The target is a DUF3471 domain-containing protein from Chryseobacterium, and the binder is a 63-residue minibinder made of three helices. Every structure and every binding effect described here is a computational inference; none has been observed in an experiment.

Target sequence: MKNKLKPFTLLFLLASFFNLQSCDQMIDEIHKNKEEQNYVSPYRGKYTGTYTGDSTGELIINVSEKGSIEITRTSLNFSESYYTGFINASLNTTNKAPSGFMLIGNLNSKMGTWEMGSSKGNWTVKKN

Starting design: QSLKEMILEMFRGRSEDEAEQIMNEAIDAFLKKYGQSPKTQKKLDAFLEILRKAYFKWLEEQQ

Here is the predicted structure of the unmutated complex.
Amino acid sequence: MKNKLKPFTLLFLLASFFNLQSCDQMIDEIHKNKEEQNYVSPYRGKYTGTYTGDSTGELIINVSEKGSIEITRTSLNFSESYYTGFINASLNTTNKAPSGFMLIGNLNSKMGTWEMGSSKGNWTVKKN
Amino acid sequence: QSLKEMILEMFRGRSEDEAEQIMNEAIDAFLKKYGQSPKTQKKLDAFLEILRKAYFKWLEEQQ
């Protein structure tokens, strides 16, 4: 059984591969594989709801057929979005909106916590 | 060595919790490299397909 790779080693390997591949080359590689064209994420769809706590607003979560995710929050006349993705239902990446807003949780329970700097709270959505 | 094979090798010897962490780190690394725009979402979809194939092949190996 091989010891696990350290996080920096994993990041280095991925960064090296990304430097050898353009995004267009990556898309071309996918199109050569017929099996990938049939997959549709069971989480695909639009989810709407709210976040509450230190701040309050509305949420829209759009999940693509392949599992990429657009998260949009809206409060008064303010709106911002950020992108993330998953293979499973979990929202555990550290990517965040320009304000620092990010969701933590999963789309099976359709709830979790949000953070924005020192601000925090909870969120819930339903799939439409 | 293909990207799928490279990612599969990263999962070997790992628990399911570790493999999920690796997937999240890979997605974060992609987004750091290619940014966050509507155009990026299509590119992320392509990456997720490769990541998914490697992950599910690894799951099959765990039986």
């Amino acid at each position: 059984m091989k010891n696990k790779l350290k996080p920096f080693t994993l990041l280095f390997l991925l960064a090296s591969f990304f430097n050898l591949q353009s995004c267009d080359q990556m898309i071309d590689e996918i199109h050569k594989n017929k099996e990938e064209q049939n997959y549709v994420s069971p989480y695909r769809g639009k989810y709407t709801g709210t976040y509450t706590g230190d701040s309050t607003g509305e949420l829209i979560i759009n999940v693509s057929e392949k599992g990429s995710i657009e998260i949009t929050r809206t409060s008064l006349n303010f709106s911002e979005s950020y992108y993330t993705g998953f293979i499973n239902a979990s929202l555990n990446t550290t990517n965040k909106a320009p304000s620092g807003f990010m969701l933590i949780g999963n789309l099976n329970s359709k709830m979790g916590t949000w953070e924005m700097g020192s601000s925090k709270g909870n969120w819930t959505v339903k799939k439409n | 060595q293909s990207l799928k094979e490279m990612i599969l090798e990263m999962f070997r010897g790992r628990s399911e919790d570790e493999a999920e962490q690796i997937m999240n780190e890979a997605i974060d690394a992609f987004l750091k490299k290619y940014g966050q725009s509507p155009k990026t979402q299509k590119k992320l979809d392509a990456f997720l397909e490769i990541l998914r194939k490697a992950y599910f092949k690894w799951l099959e190996e765990q039986q």

In the starting model, the binder's helix 1 rests L3, M6 and M10 on the target's helical, largely nonpolar surface, which includes L10, L13, L14, F17 and M26. Helix 2 continues across F18 with F30, K33 and Y34, while N24, I27 and D28 reach the target loop at N92, T93 and T94. Q36, in the loop between helices 2 and 3, bonds near Y83 and N95. Helix 3 covers the strand residues S64, G67 and S68 and pairs charges at two places: E49 with K66, and K53 with E36. This design is the first current lead.

Variant 1 combines R14Y, K33E, Y34D and E49G. It is predicted to impair binding severely. In helix 2, K33 and Y34 both lie on the target's F18 in the lead, and their acidic replacements keep no steady contact. In helix 3, G49 has no side chain to pair with K66. The loop swap at position 14 changes little near L5. The whole pose shifts, probably because charge replaces greasy and aromatic contact at F18, though the four swaps cannot be separated. The lead stays.

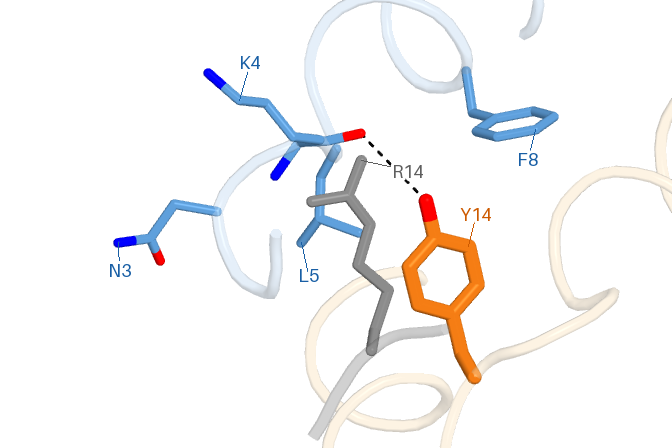
Close-up of R14Y beside target residues N3, K4, L5 and F8, with the old side chain in gray, the new one in orange and the target in blue. In every panel, a dashed line is a polar contact in that particular model; the text counts only contacts that most of the models share.

Variant 2 carries E20K and A29Y, both in helix 2. Predicted affinity decreases. K20 touches only N88, and lightly, where E20 also brushed S90. Y29 gains contact with the target's L11 and A15, but N24, I27 and D28 all lose their contact with T93. A likely reason is that the bulky tyrosine disturbs how the helix sits, trading loop contacts for new ones. The lead is unchanged.

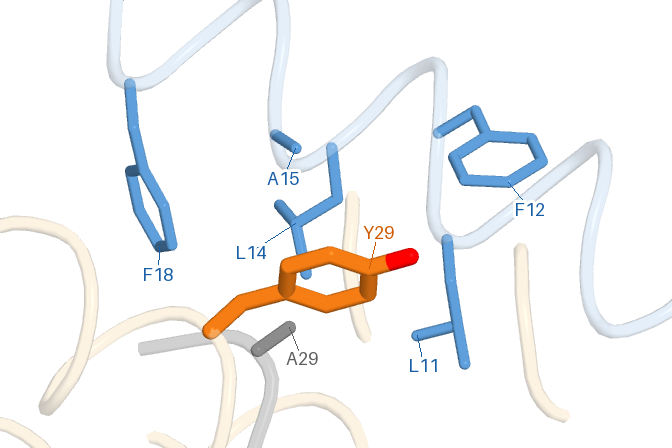
Close-up of A29Y with target residues L11, F12, L14, A15 and F18.

Variant 3 brings together L3M in helix 1, Q36N in the interhelix loop and A46G in helix 3. Predicted affinity is about the same. M3 still covers F17 and M26 and adds E29, where its own backbone also bonds. N36 keeps its hydrogen bonds to the backbone of Y83 and to N95 but gives up the one to K96. G46 loses A46's contact with I27. Gains and losses seem to offset each other, and the current lead is kept.

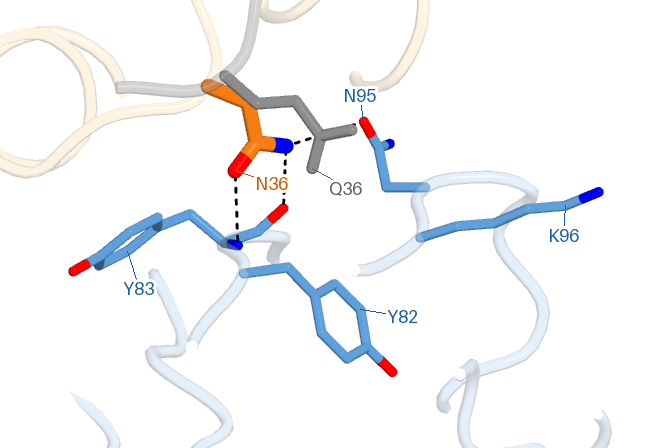
Close-up of Q36N with target residues Y82, Y83, N95 and K96.

Variant 4 pairs N24Q and F30W in helix 2 with P38L and L44I in helix 3. It is predicted to diminish binding greatly, and the model no longer places the binder with confidence, so new contacts cannot be read. In the lead, F30 sits on F18 and M26, N24 on N92 and T93, P38 on Y83, and L44 on S68 and T84. The larger tryptophan may not fit where F30 does, but nothing isolates it. The lead holds.

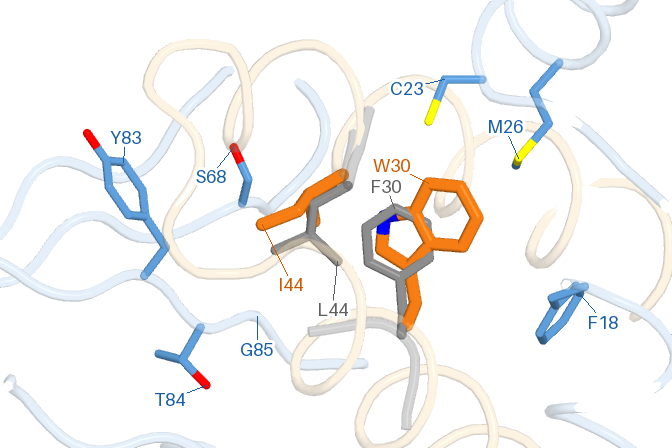
Close-up of F30W and L44I with target residues F18, C23, M26, S68, Y83, T84 and G85.

Variant 5 joins Q36N in the loop to P38K and E49D in helix 3. It is predicted to improve binding. N36 again bonds to the backbone of Y83 and to N95. K38 stays on Y83, as P38 did, and adds a salt bridge with the target's E70. D49 preserves the pairing with K66 on a shorter side chain. The new opposite-charge pair at E70 is a plausible contributor, although contacts with T93 are lost in helix 2. This variant becomes the current lead.

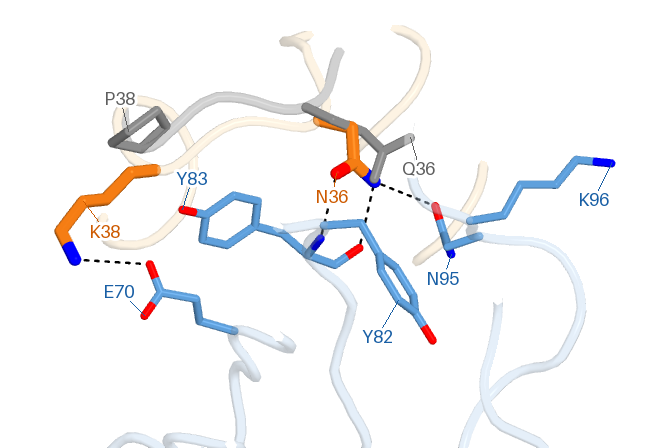
Close-up of Q36N and P38K with target residues E70, Y82, Y83, N95 and K96.

Variant 6 holds F30L, S37D, K38L and F56Y. Predicted affinity decreases sharply, and again no trustworthy placement emerges. F30 lies on F18 and M26 in the lead, and K38 pairs with E70. Leucine lacks both the aromatic ring of the first and the charge of the second, which may explain part of the loss. S37 and F56 make only light contact beforehand. The lead remains variant 5.

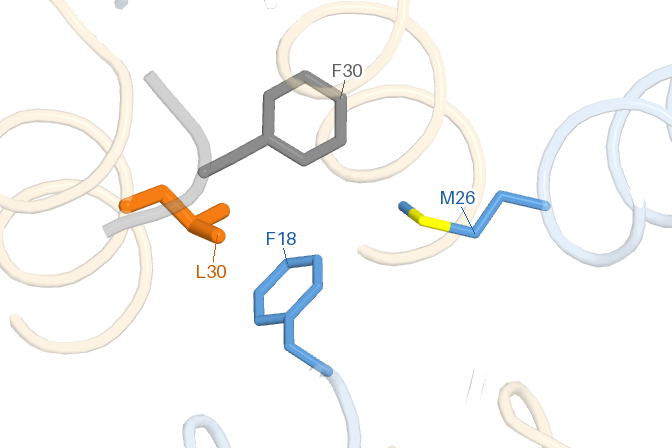
Close-up of F30L with target residues F18 and M26.

Variant 7 couples L3M in helix 1 with L31F in helix 2. It is predicted to impair binding strongly. M3 broadens its contact from F17 to Q21, M26 and E29, and F31 presses more firmly on T84 and N95. Yet I27 moves from G85 to I87, and D28 loses its bond to N95. The larger ring at 31 may displace its neighbors, but the contacts alone do not account for so large a drop. The lead stands.

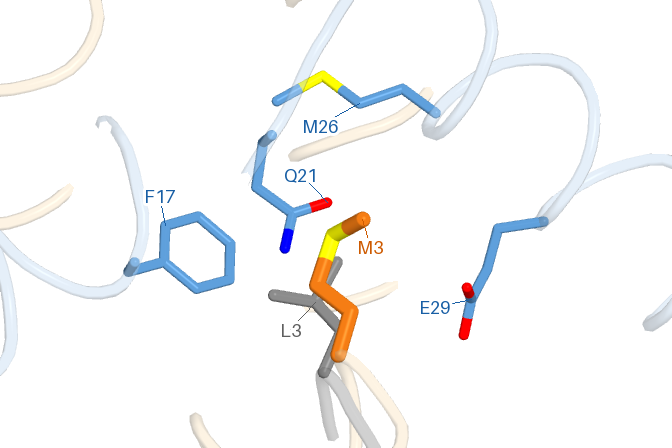
Close-up of L3M with target residues F17, Q21, M26 and E29.

Variant 8 includes E18S in helix 2, S37N in the loop and D45Y in helix 3. It is predicted to diminish binding greatly, with no reliable pose. In the lead, D45 hydrogen-bonds to S64 and S68 and lies against K66, while E18 rests on L5. Tyrosine cannot supply D45's negative charge beside K66 and is much larger, a likely but unisolated problem. The lead is retained.

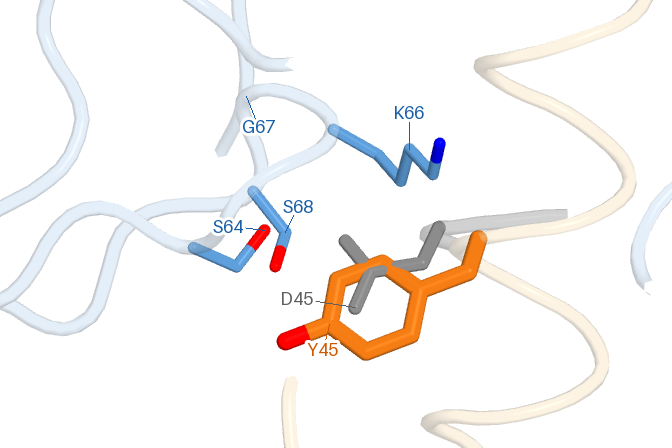
Close-up of D45Y, the variant laid onto the earlier design's pose, with target residues S64, K66, G67 and S68.

Variant 9 has M23I and D28A, both in helix 2. Predicted affinity increases. I23 keeps M23's place on I87. A28 only grazes T94 and N95, where D28 had hydrogen bonds to N92, T94 and N95. The gain therefore comes despite lost polar contacts at 28, and the new ones, such as R52 bonding to the backbone of K66, do not clearly explain it. Variant 9 is now the current lead.

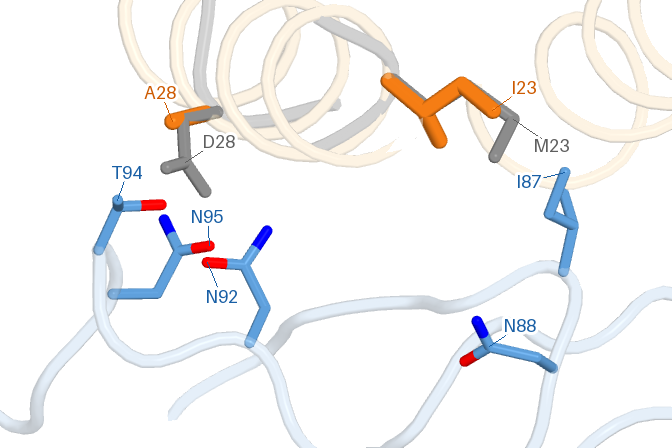
Close-up of D28A and M23I with target residues I87, N88, N92, T94 and N95.

Variant 10 changes three helix 2 residues through L31S, K33I and Y34L. It is predicted to impair binding severely. S31 settles on N95, I33 leaves F18 for L14, and L34 has no steady partner where Y34 lightly touched S22 and C23. The pose shifts as well. Losing the tyrosine's aromatic ring and the lysine's charge together probably weakens this edge of the helix. The lead carries on unchanged.

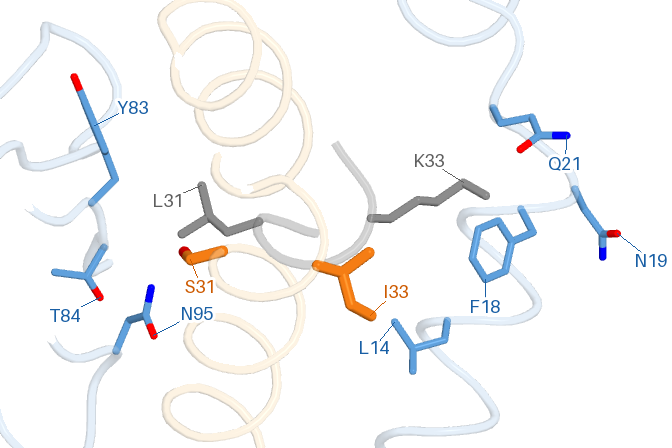
Close-up of K33I and L31S with target residues L14, F18, N19, Q21, Y83, T84 and N95.

Variant 11 merges L3M in helix 1, E20Q and A28T in helix 2, and A46G in helix 3. It is predicted to boost binding. M3 reaches M26 as well as F17 and E29, and its backbone bonds to E29. Q20 gains a hydrogen bond to N88, and T28 bonds to the backbone of T94 while resting on N95. G46 gives up A46's contact with I30. The small polar threonine probably suits this loop, but credit is shared among four swaps. Variant 11 takes over as the current lead.

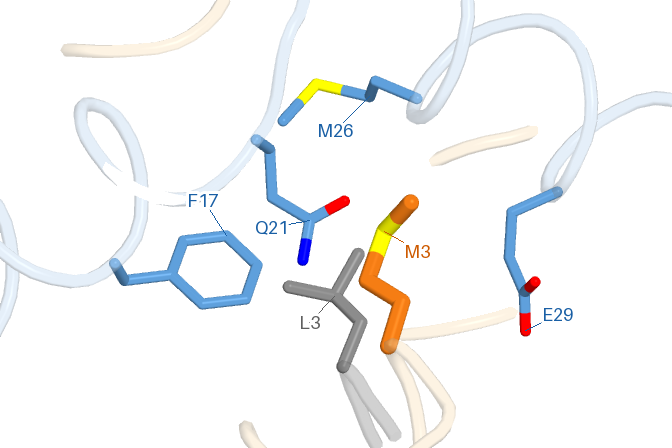
Close-up of L3M with target residues F17, Q21, M26 and E29.

Variant 12 gathers R14Q in the loop after helix 1, I27V in helix 2, and L44E and K53L in helix 3. Predicted affinity falls steeply, and the binder has no dependable placement. In the lead, I27 covers G85 and T93, L44 sits on S68, R14 on L5, and K53 pairs with E36 while bonding to N33. Leucine at 53 cannot make that polar pairing, and glutamate at 44 puts a charge where a nonpolar side chain was; either could matter. The lead is kept.

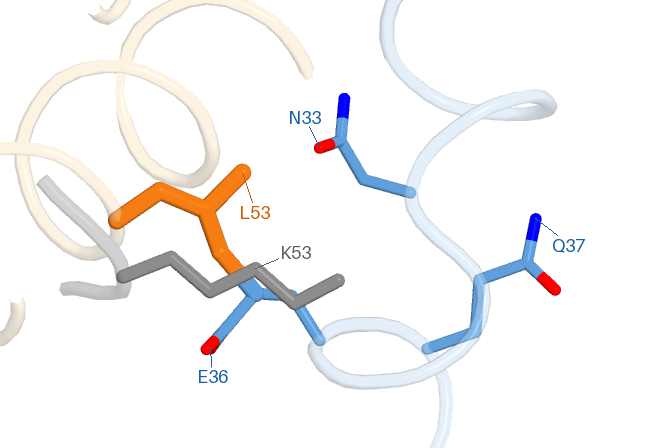
Close-up of K53L with target residues N33, E36 and Q37.

Variant 13 contains I22S in helix 2 and K43F in helix 3. It is predicted to impair binding. S22 barely meets L10, which I22 had covered. F43 spreads over C23, M26, I27 and I30, well beyond K43's contact with I27 alone, yet M3 loses its backbone bond to E29, and I7 and M10 leave F17. The smaller, polar serine is a poor match for L10, and that may outweigh what F43 gains. The lead does not change.

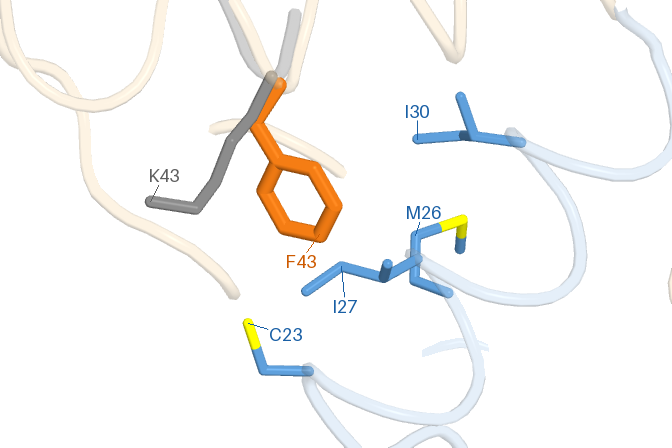
Close-up of K43F with target residues C23, M26, I27 and I30.

Variant 14 places S37T in the loop and Q41A in helix 3. Predicted binding is essentially unchanged. T37 grazes Y83 just as S37 did. A41 loses the glutamine side chain's hydrogen bond to S68, but its own backbone bonds there instead, and it stays on Y83. K38 drops its salt bridge with E70, while D45 gains a bond to the backbone of S68. These changes may balance out. The lead stays in place.

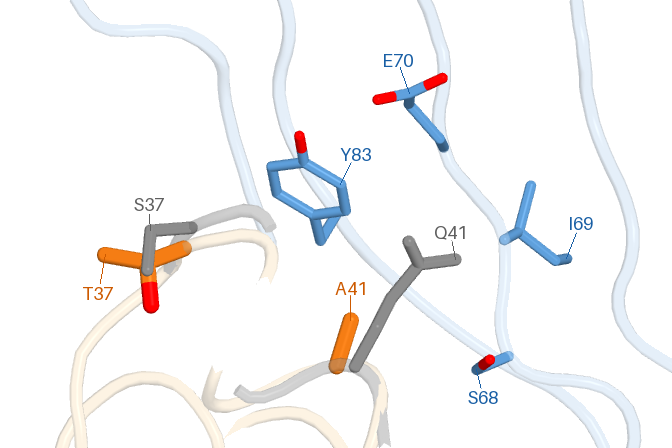
Close-up of Q41A and S37T with target residues S68, I69, E70 and Y83.

Variant 15 unites A26K and A29R in helix 2 with L44I and D49Y in helix 3. It is predicted to diminish binding greatly, and no pose can be trusted. A26 and A29 are small residues beside F18, A26 also near L14, and D49 pairs with K66. Two long, charged side chains at a nonpolar surface, plus the loss of the D49 charge, offer a reasonable explanation without singling out a culprit. The lead persists.

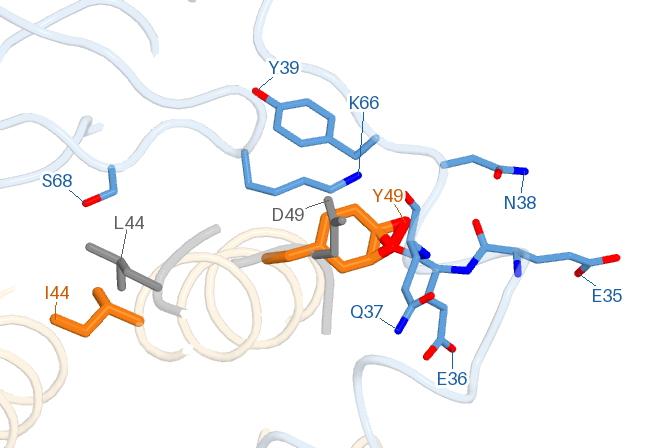
Close-up of D49Y and L44I with target residues E35, E36, Q37, N38, Y39, K66 and S68.

Variant 16 links L31F in helix 2 to K43L in helix 3. Predicted affinity decreases sharply. F31 touches the same T84 and N95 as L31, and L43 moves from I27 to M26. Nearby, N24 and I27 lose T93, and I27 also leaves G85. The bulkier ring may push this stretch of helix 2 off the loop, though K43L could contribute. The lead survives.

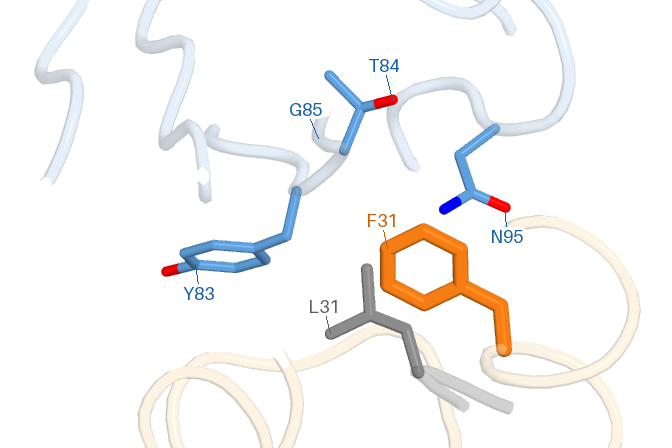
Close-up of L31F with target residues Y83, T84, G85 and N95.

Variant 17 assembles E25Q and T28A in helix 2, S37T in the loop and K53E in helix 3. Predicted affinity is about the same. Q25 stays on L10 and adds L14. A28 loses T28's bond to the backbone of T94, and N24 and I27 leave T93. E53 gives up the salt bridge with E36 but hydrogen-bonds to N33 and Q37, which may compensate. The lead is not replaced.

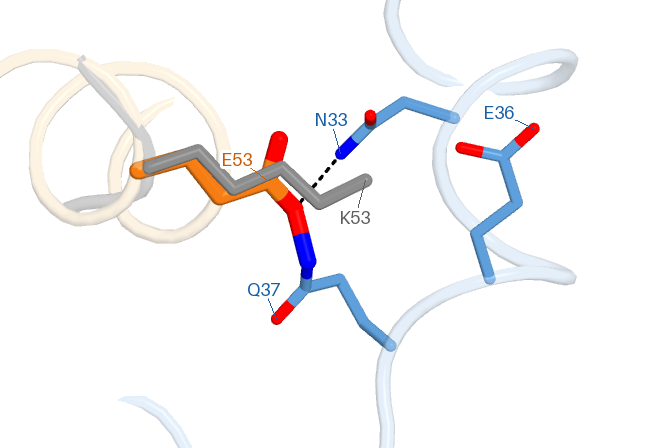
Close-up of K53E with target residues N33, E36 and Q37.

The overall best is variant 11, with a far better predicted standing than the starting design. It differs from the start by L3M, E20Q, M23I, D28T, Q36N, P38K, A46G and E49D.

Best design: QSMKEMILEMFRGRSEDEAQQIINEAITAFLKKYGNSKKTQKKLDGFLDILRKAYFKWLEEQQ

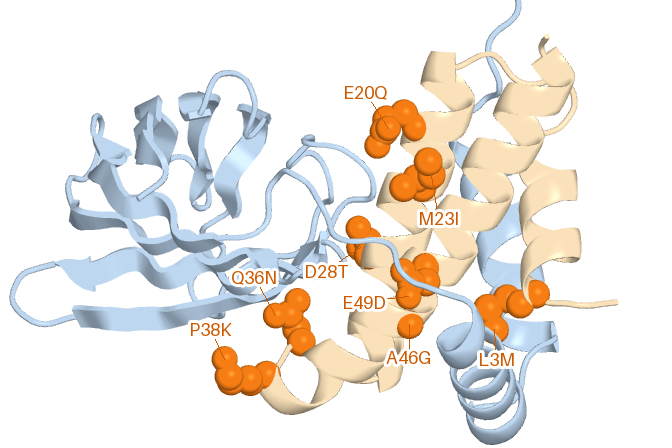
The whole complex, with the target in pale blue, the binder in pale orange and the side chains that differ from the start as orange spheres.

Taken together, the predictions favor a binder that lays nonpolar side chains along the target's helices and places selected polar ones at its strands and loops. Helix 1 wants flexible or branched nonpolar residues facing F17, with leucine or methionine both workable at 3. In helix 2, I22 suits L10, F30 suits F18 and M26, and alanine suits 29; larger or charged replacements at 29 appear only in weaker variants. Leucine looks safest at 31, since both variants with phenylalanine fare much worse. K33 and Y34 are best kept, although they were only ever changed together. Position 28 favors a small residue: alanine and threonine both appear in strong designs, so the threonine's hydrogen bond seems helpful at most.

Around the strands, N36 serves the backbone of Y83, K38 can pair with E70, D45 suits S64, S68 and K66, and an acid at 49 answers K66. Position 53 tolerates lysine or glutamate, both able to bond with N33, while leucine appears only in a failed combination. Position 41 tolerates alanine. What to avoid is acid or long charged side chains against F18, extra bulk at 29 or 31, and loss of the acidic groups near K66. Most of these swaps were modelled in groups, so each lesson is a leaning, not a proof.